Mutating a nanobody against an MmyB-like regulator protein

The target is the MmyB-like transcription regulator ligand binding domain-containing protein from a Nocardia species.

Target sequence: MMTEESLGDAMLLRPCFGMLLRRHLIELSGTVDREPPTVAELQAEITTDMRNGLELYRPKPTAYLDTRLNVLACNENFAQAFPGLTDGGNLLCWLLNDERSRQTMVEWEDGVRFAVQWWRGLLGQVGEWAWSAELVASYGEHSIFRESWNSGHVTFHRVQPALRLRDLGTGEERVIVPQVFRALRTPNSNNMLIFLGLPI

Starting nanobody, numbered sequentially along the chain: EVQLVESGGGLVQPGGSLRLSCAASGYTFSRFVMGWYRQAPGKGREFVAAINKKDWEIYADSVKGRFTISRDNSKNTVYLQMNSLRAEDTAVYYCAAFDSERRGVSYWGQGTQVTVSS

Backbone model:
């Protein structure tokens, strides 16, 4: 019998911050007829230079993600900032299903709503909505996901909300501003993102 | 094993309506995300609509307001009510099932042709 970890963990698993949202529904017409690369295929494209790049960003939480927000690789600062979320995990699944996300994110609901709206915009922009529709429908079991998805708001542009994160061991809080960029140096660069947490 | 059989396709005039059905065999039907996809000649397969275990519905923008997805768990059947049909809706329509409790498993029907004559 399969576990309940089937979809979010296995999906498995482009700078979208600051993009201006036009008020209309994102249309899937023109969806690419090719399946997106798997997590394993994208992880195989991560070079030694890209891995060294993660270490050069210390102490900033840094990760490579795919367009479904699977974590392909991350530095230790990312793993410490988001307990339970490391390579092989999924950011949305962590937000919706992992109890540590509520303990870590001081403003958990606002963070979830922003992430969902941002992700909806990303899927429309990259043309991968059809290949993620089952994942979207599955996350729709969570009311906060449905409400955020149905709000019609799609966030592309502006200063990202600061994330107030709690260290689960010490209770200390810190604030980061996430920056997300496309990784343009790989054969599948349209399918890989860089998450960079800037401290403030 | 899950098997999906679509029916209800056919020829219809622009502005007309059709109702597609997809009968699923298997007693875990209520766990699936059920969906409809379509493929026009010479194009890739595109998403049309999906419905999750709690009856939350999502639609492609091109069909929103015209198509309605629904499911009847007692009959292991998902439906697609298609209204205000247009020539661009002409395609083979495929039923799909995704078992969110089973890793990486998707099931496809064989498709049913919908033709909207110009």

Every structure and effect described here is a computed prediction, and binding has not been measured.

Q: What does I58Y, in the nanobody's CDR2 loop, do to the starting design?

A: It is predicted to weaken binding, so the starting design remains the baseline. I58 rests against V136 and A137, two small nonpolar residues on a target helix. Tyrosine may be too bulky for that patch, although the candidate cannot be placed reliably enough to tell.

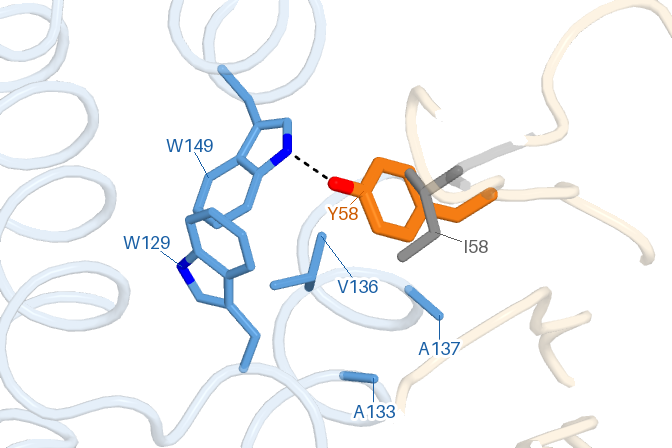
I58Y near target V136, A137 and W149, with the old side chain in gray, the new one in orange and target residues in blue. In every panel, a dashed line is a polar contact in that particular model; the description keeps to bonds found in a majority of the models.

Q: What happens with two smaller CDR2 side chains, W56V+I58S?

A: The pair is computed to be strongly unfavorable. In the baseline, W56 spreads across target V136, A137, G140, R146 and W149, with I58 alongside. Valine and serine offer much less nonpolar surface, but there is no dependable model of their contacts, and the loss cannot be divided between them.

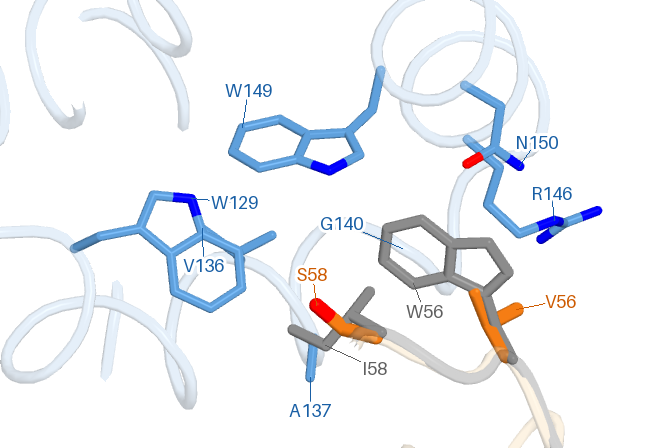
W56V+I58S laid onto the baseline pose, near target V136, A137, R146 and W149.

Q: How does N52K+F98L fare?

A: Weaker binding is predicted. N52 in CDR2 hydrogen-bonds to the backbone of target A137, and F98 in CDR3 lies against target E134. A long lysine could miss that bond, and leucine lacks the flat ring. With the candidate's position uncertain, either mutation could be responsible.

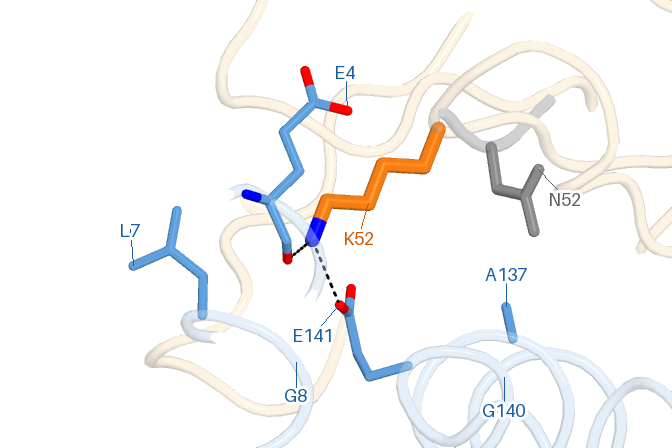
N52K with target A137, G140 and E141.

Q: And N52M on its own?

A: This is computed to be unfavorable, and no clear binding arrangement emerges. Methionine cannot donate the side-chain hydrogen bond that asparagine gives to the backbone of target A137, which suggests that the small amide is useful here.

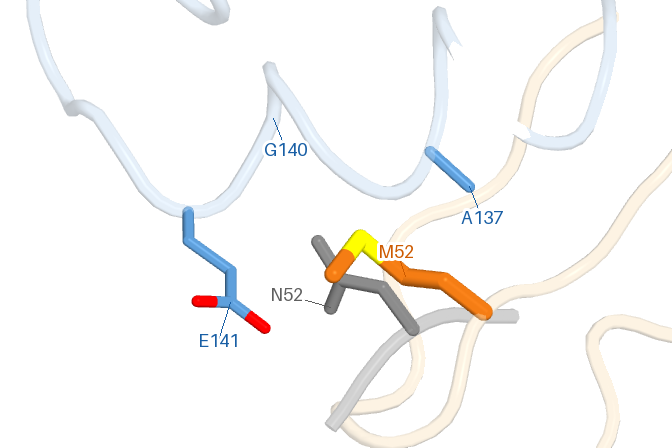
N52M beside target A137, G140 and E141.

Q: What is the effect of I58F?

A: It is predicted to weaken binding. Its contacts are unresolved, but phenylalanine lacks tyrosine's hydroxyl and still loses. The likelier problem is therefore the ring's size or shape where isoleucine meets target V136 and A137.

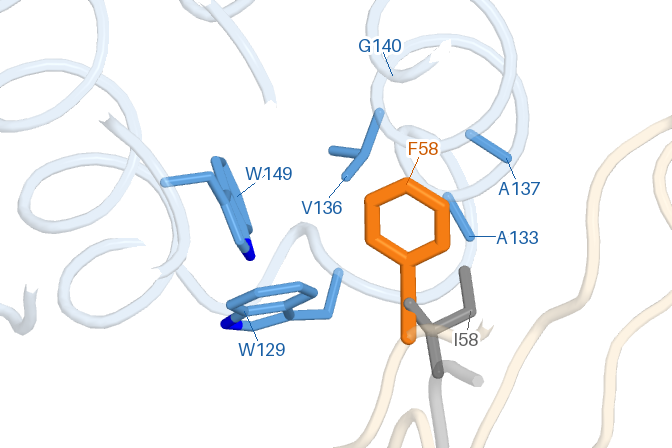
I58F among target A133, V136, A137 and W149.

Q: How does swapping one aromatic residue for another, W56Y, turn out?

A: Binding is predicted to weaken greatly, and the model cannot settle on a placement. Tyrosine's single ring probably cannot cover the target surface that tryptophan's fused rings span, from V136 across G140 to W149.

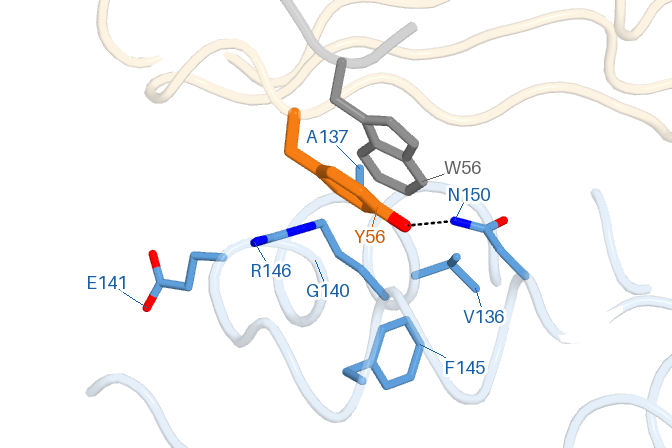
W56Y with target V136, G140, F145 and R146.

Q: What about K53R, which keeps a positive charge in CDR2?

A: K53R is predicted to strengthen binding and joins the baseline. Like lysine, arginine lies against target E141 and forms a salt bridge with it. The nanobody also shifts, and its K54 gains a hydrogen bond to the backbone of E141. Arginine's broad charged group may hold the carboxylate in a geometry that suits the neighboring loop residues.

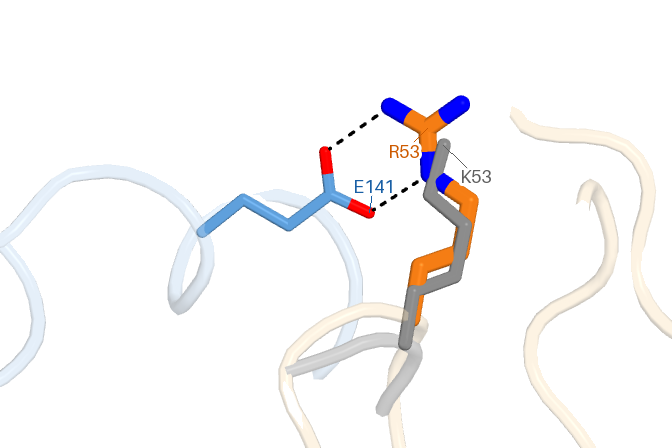
K53R beside target E141.

Q: With R53 in place, what does F98M do?

A: It is computed to be unfavorable. Methionine still touches target E134, as phenylalanine does, but the nanobody moves. Its R53 stops packing against target E141, and its K54 loses the bond to that residue's backbone. The rigid ring in CDR3 may help keep CDR2 seated.

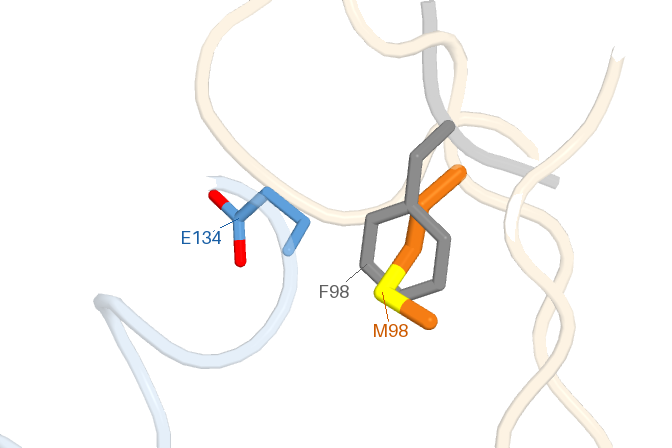
F98M beside target E134.

Q: How does I58F+F98E compare with the baseline?

A: Much weaker binding is predicted, with no trustworthy structure for the complex. I58, which now contacts target A133, V136 and A137, receives a ring already computed to be unfavorable. F98E would put a negative charge beside target E134, so repulsion may add to the cost, though that mutation is not tested alone.

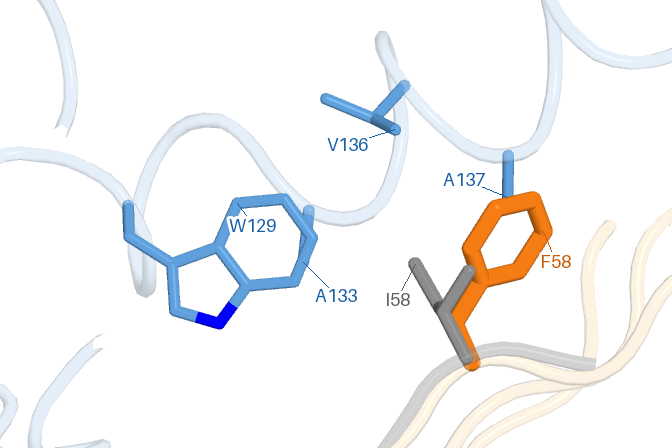
I58F laid onto the baseline pose, near target W129, A133, V136 and A137.

Q: What follows from R53N?

A: It is computed to be highly unfavorable. Asparagine is short and neutral, so it cannot replace arginine's salt bridge to target E141. Losing that pairing is a plausible cause, although the new contacts cannot be read with confidence.

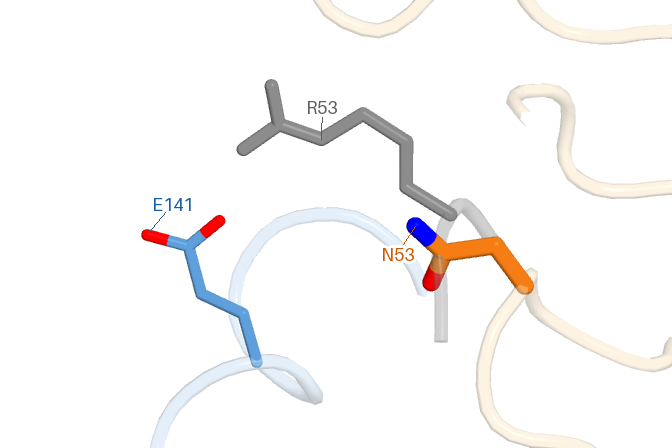
R53N with target E141.

Q: What does I58S+R102F do?

A: This candidate is predicted to weaken binding sharply and has no well-defined position on the target. Serine gives up the nonpolar bulk that I58 sets against target A133, V136 and A137, whereas R102 in CDR3 only grazes target L135. That makes I58S the more obvious suspect, without clearing R102F.

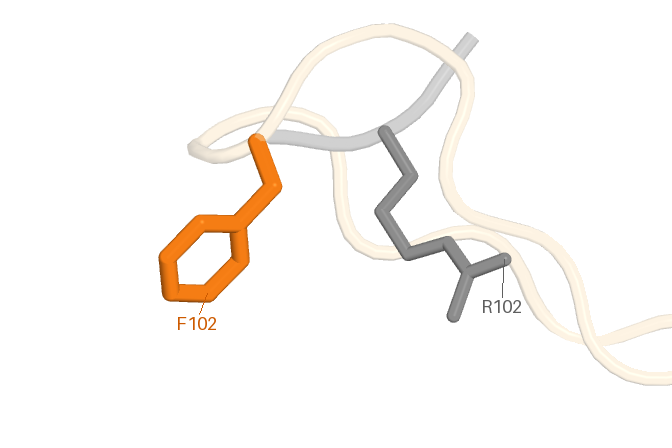
R102F, with no target residue close enough to be drawn.

Q: And R53I+I58A?

A: The combination is computed to be very unfavorable. Isoleucine at 53 has no charge to offer target E141, and alanine at 58 has little reach toward target A133, V136 and A137. Both changes could matter, and the modelled complex is too uncertain to separate them.

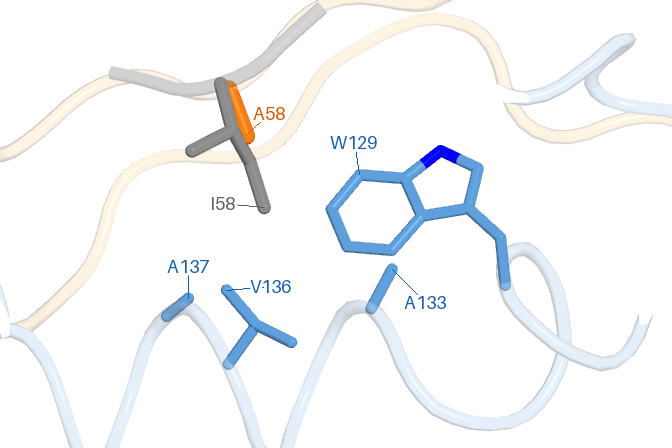
I58A laid onto the baseline pose, with target W129, A133, V136 and A137.

Q: What comes of I58W?

A: It is predicted to weaken binding greatly. Tryptophan keeps contact with target V136 and A137 and reaches W149, but it leaves A133, and the nanobody adopts a different pose. The large ring seems to fit only by rearranging the interface, so a new contact need not be a gain.

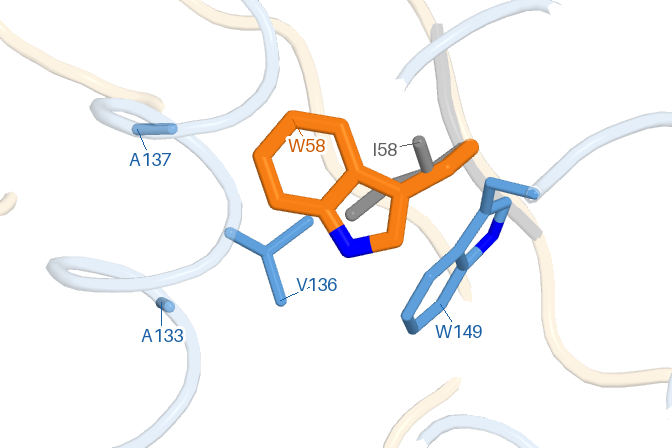
I58W with target A133, V136, A137 and W149, the old binder laid onto the new pose.

Q: How does R53K+I58T fare?

A: It is computed to be strongly unfavorable, and its placement is unreliable. Lysine can still pair with target E141, but it undoes the earlier gain. The size of the loss suggests that threonine also costs something, perhaps by bringing a shorter, more polar side chain to target A133, V136 and A137.

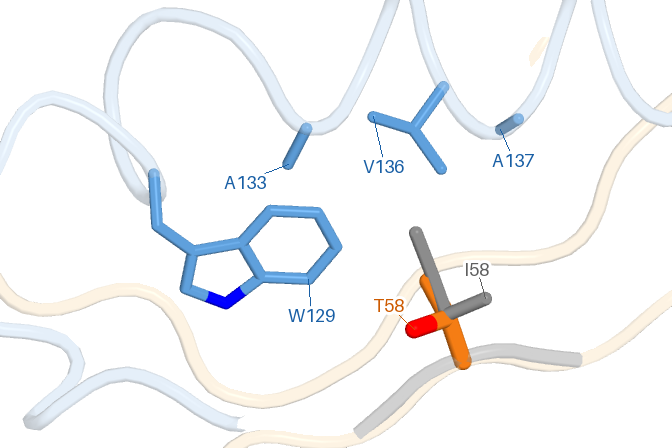
I58T laid onto the baseline pose, near target W129, A133, V136 and A137.

Q: What is the effect of R103Q in CDR3?

A: It is computed to be favorable, and the baseline becomes K53R+R103Q. R103 only brushes target N70 and G88, while glutamine hydrogen-bonds to N70 as the nanobody shifts. A shorter, neutral amide may be easier to accommodate than a charge with so little to engage it.

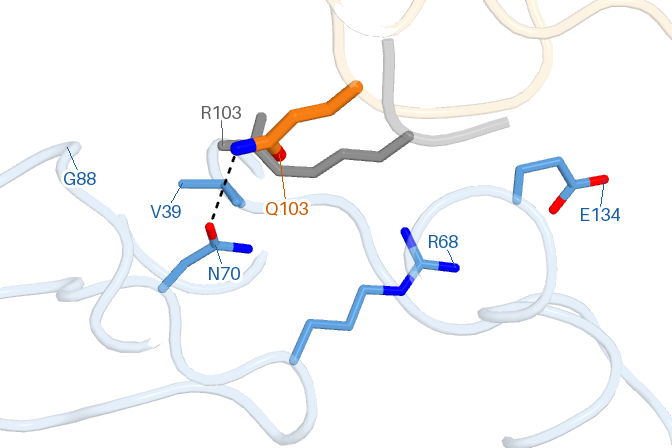
R103Q with target R68, N70, G88 and E134.

Q: What does I58Y do on this baseline?

A: Again, it is predicted to weaken binding. Tyrosine keeps target A133 and V136 but trades A137 for W149. The nanobody moves, its F98 loses contact with target L135, and its Q103 loses the bond to target N70. Extra bulk at 58 appears to disturb contacts as far away as CDR3.

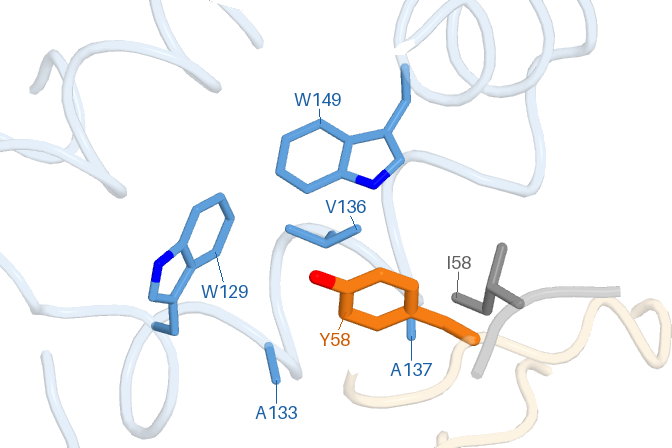
I58Y among target A133, V136, A137 and W149.

Q: How about W56F?

A: A large weakening of binding is predicted, with no reliable picture of the new contacts. Phenylalanine and tyrosine both fall far short, so aromatic character alone seems insufficient. The target surface around V136, G140, R146 and W149 apparently suits tryptophan's full indole ring.

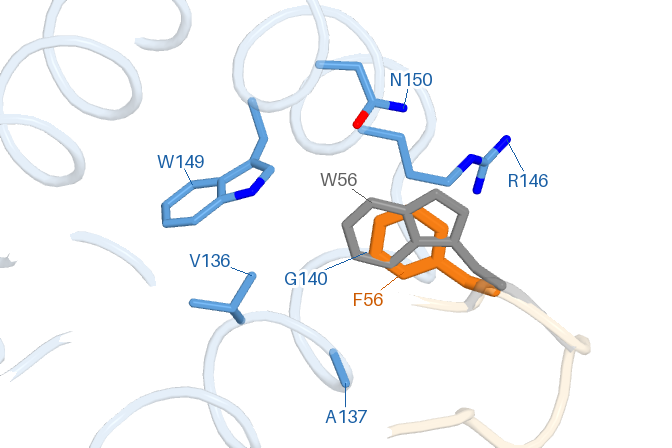
W56F laid onto the baseline pose, with target V136, G140, R146 and W149.

Q: What happens with V33I+K54V, in CDR1 and CDR2?

A: The pair is predicted to strengthen binding and is carried forward. In the baseline V33 touches target S138, and the longer isoleucine reaches A137 as well. V54 lies against target E141, as K54 does. Elsewhere, new hydrogen bonds link nanobody Q39 to target S29, nanobody N52 to the backbone of target G140, and the backbone of nanobody R53 to target E141.

In exchange, nanobody W56 and F98 lose contact with target A137 and L135, respectively, and Q103 no longer bonds to target N70. A closer fit along the helix may explain the net gain, but neither mutation can be credited alone.

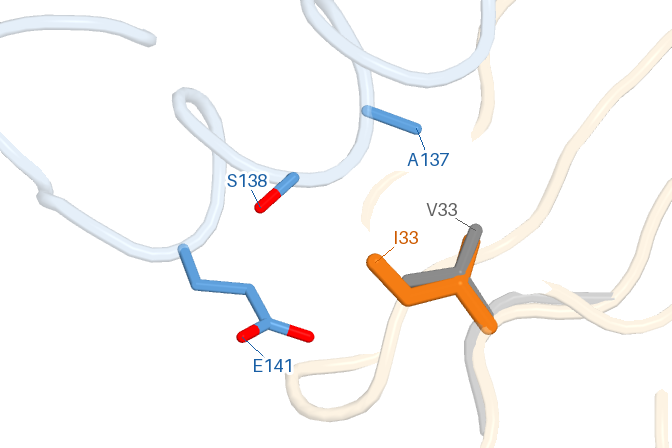
V33I with target A137, S138 and E141, the old binder laid onto the new pose.

The best design overall carries V33I+K53R+K54V+R103Q. It is predicted to bind much more strongly than the start, and its interface is modelled with confidence.

Final sequence: EVQLVESGGGLVQPGGSLRLSCAASGYTFSRFIMGWYRQAPGKGREFVAAINRVDWEIYADSVKGRFTISRDNSKNTVYLQMNSLRAEDTAVYYCAAFDSERQGVSYWGQGTQVTVSS

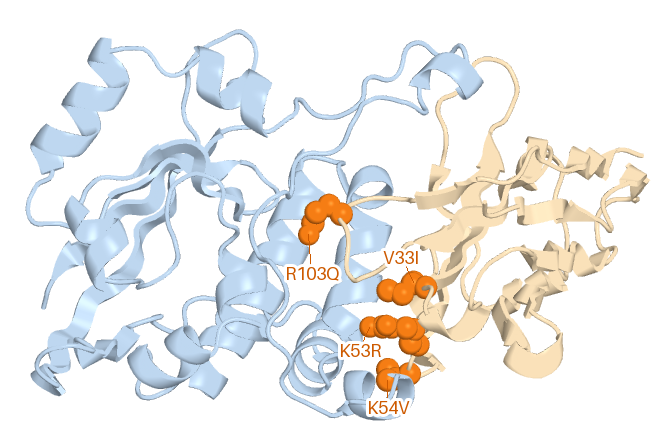
The whole final complex, with the target in pale blue, the binder in pale orange and the side chains that differ from the start as orange spheres.

The predictions favor a binder that fits CDR2 closely against the target's helical surface from A133 to W149. They favor tryptophan at 56, covering target V136, G140, F145, R146 and W149, and the branched, nonpolar isoleucine at 58, against target V136 and A137. Beside these belong asparagine at 52, bonding to the target backbone at A137 and G140, and arginine at 53, pairing with target E141. Isoleucine at 33 and valine at 54 are favored as a pair. In CDR3, the preference is for phenylalanine at 98, against target E134, and neutral glutamine at 103, which finally rests on target M19.

The nanobody framework supplies further modelled contacts, none tested by mutation. Its Y37, Q39 and G44 backbone hydrogen-bond to target E134, S29 and D33, respectively. Its F47 covers target W129, A130 and A133, while its R45 and W108 meet target L25. Like charges remain close in places, with nanobody R53 near target R14 and nanobody K64 near target R120, at unknown cost.

The predictions argue against smaller rings at 56, aromatic bulk at 58, loss of the charge at 53, and methionine at 52 or 98. Small or polar residues at 58 also look unfavorable, although they appear only alongside other mutations.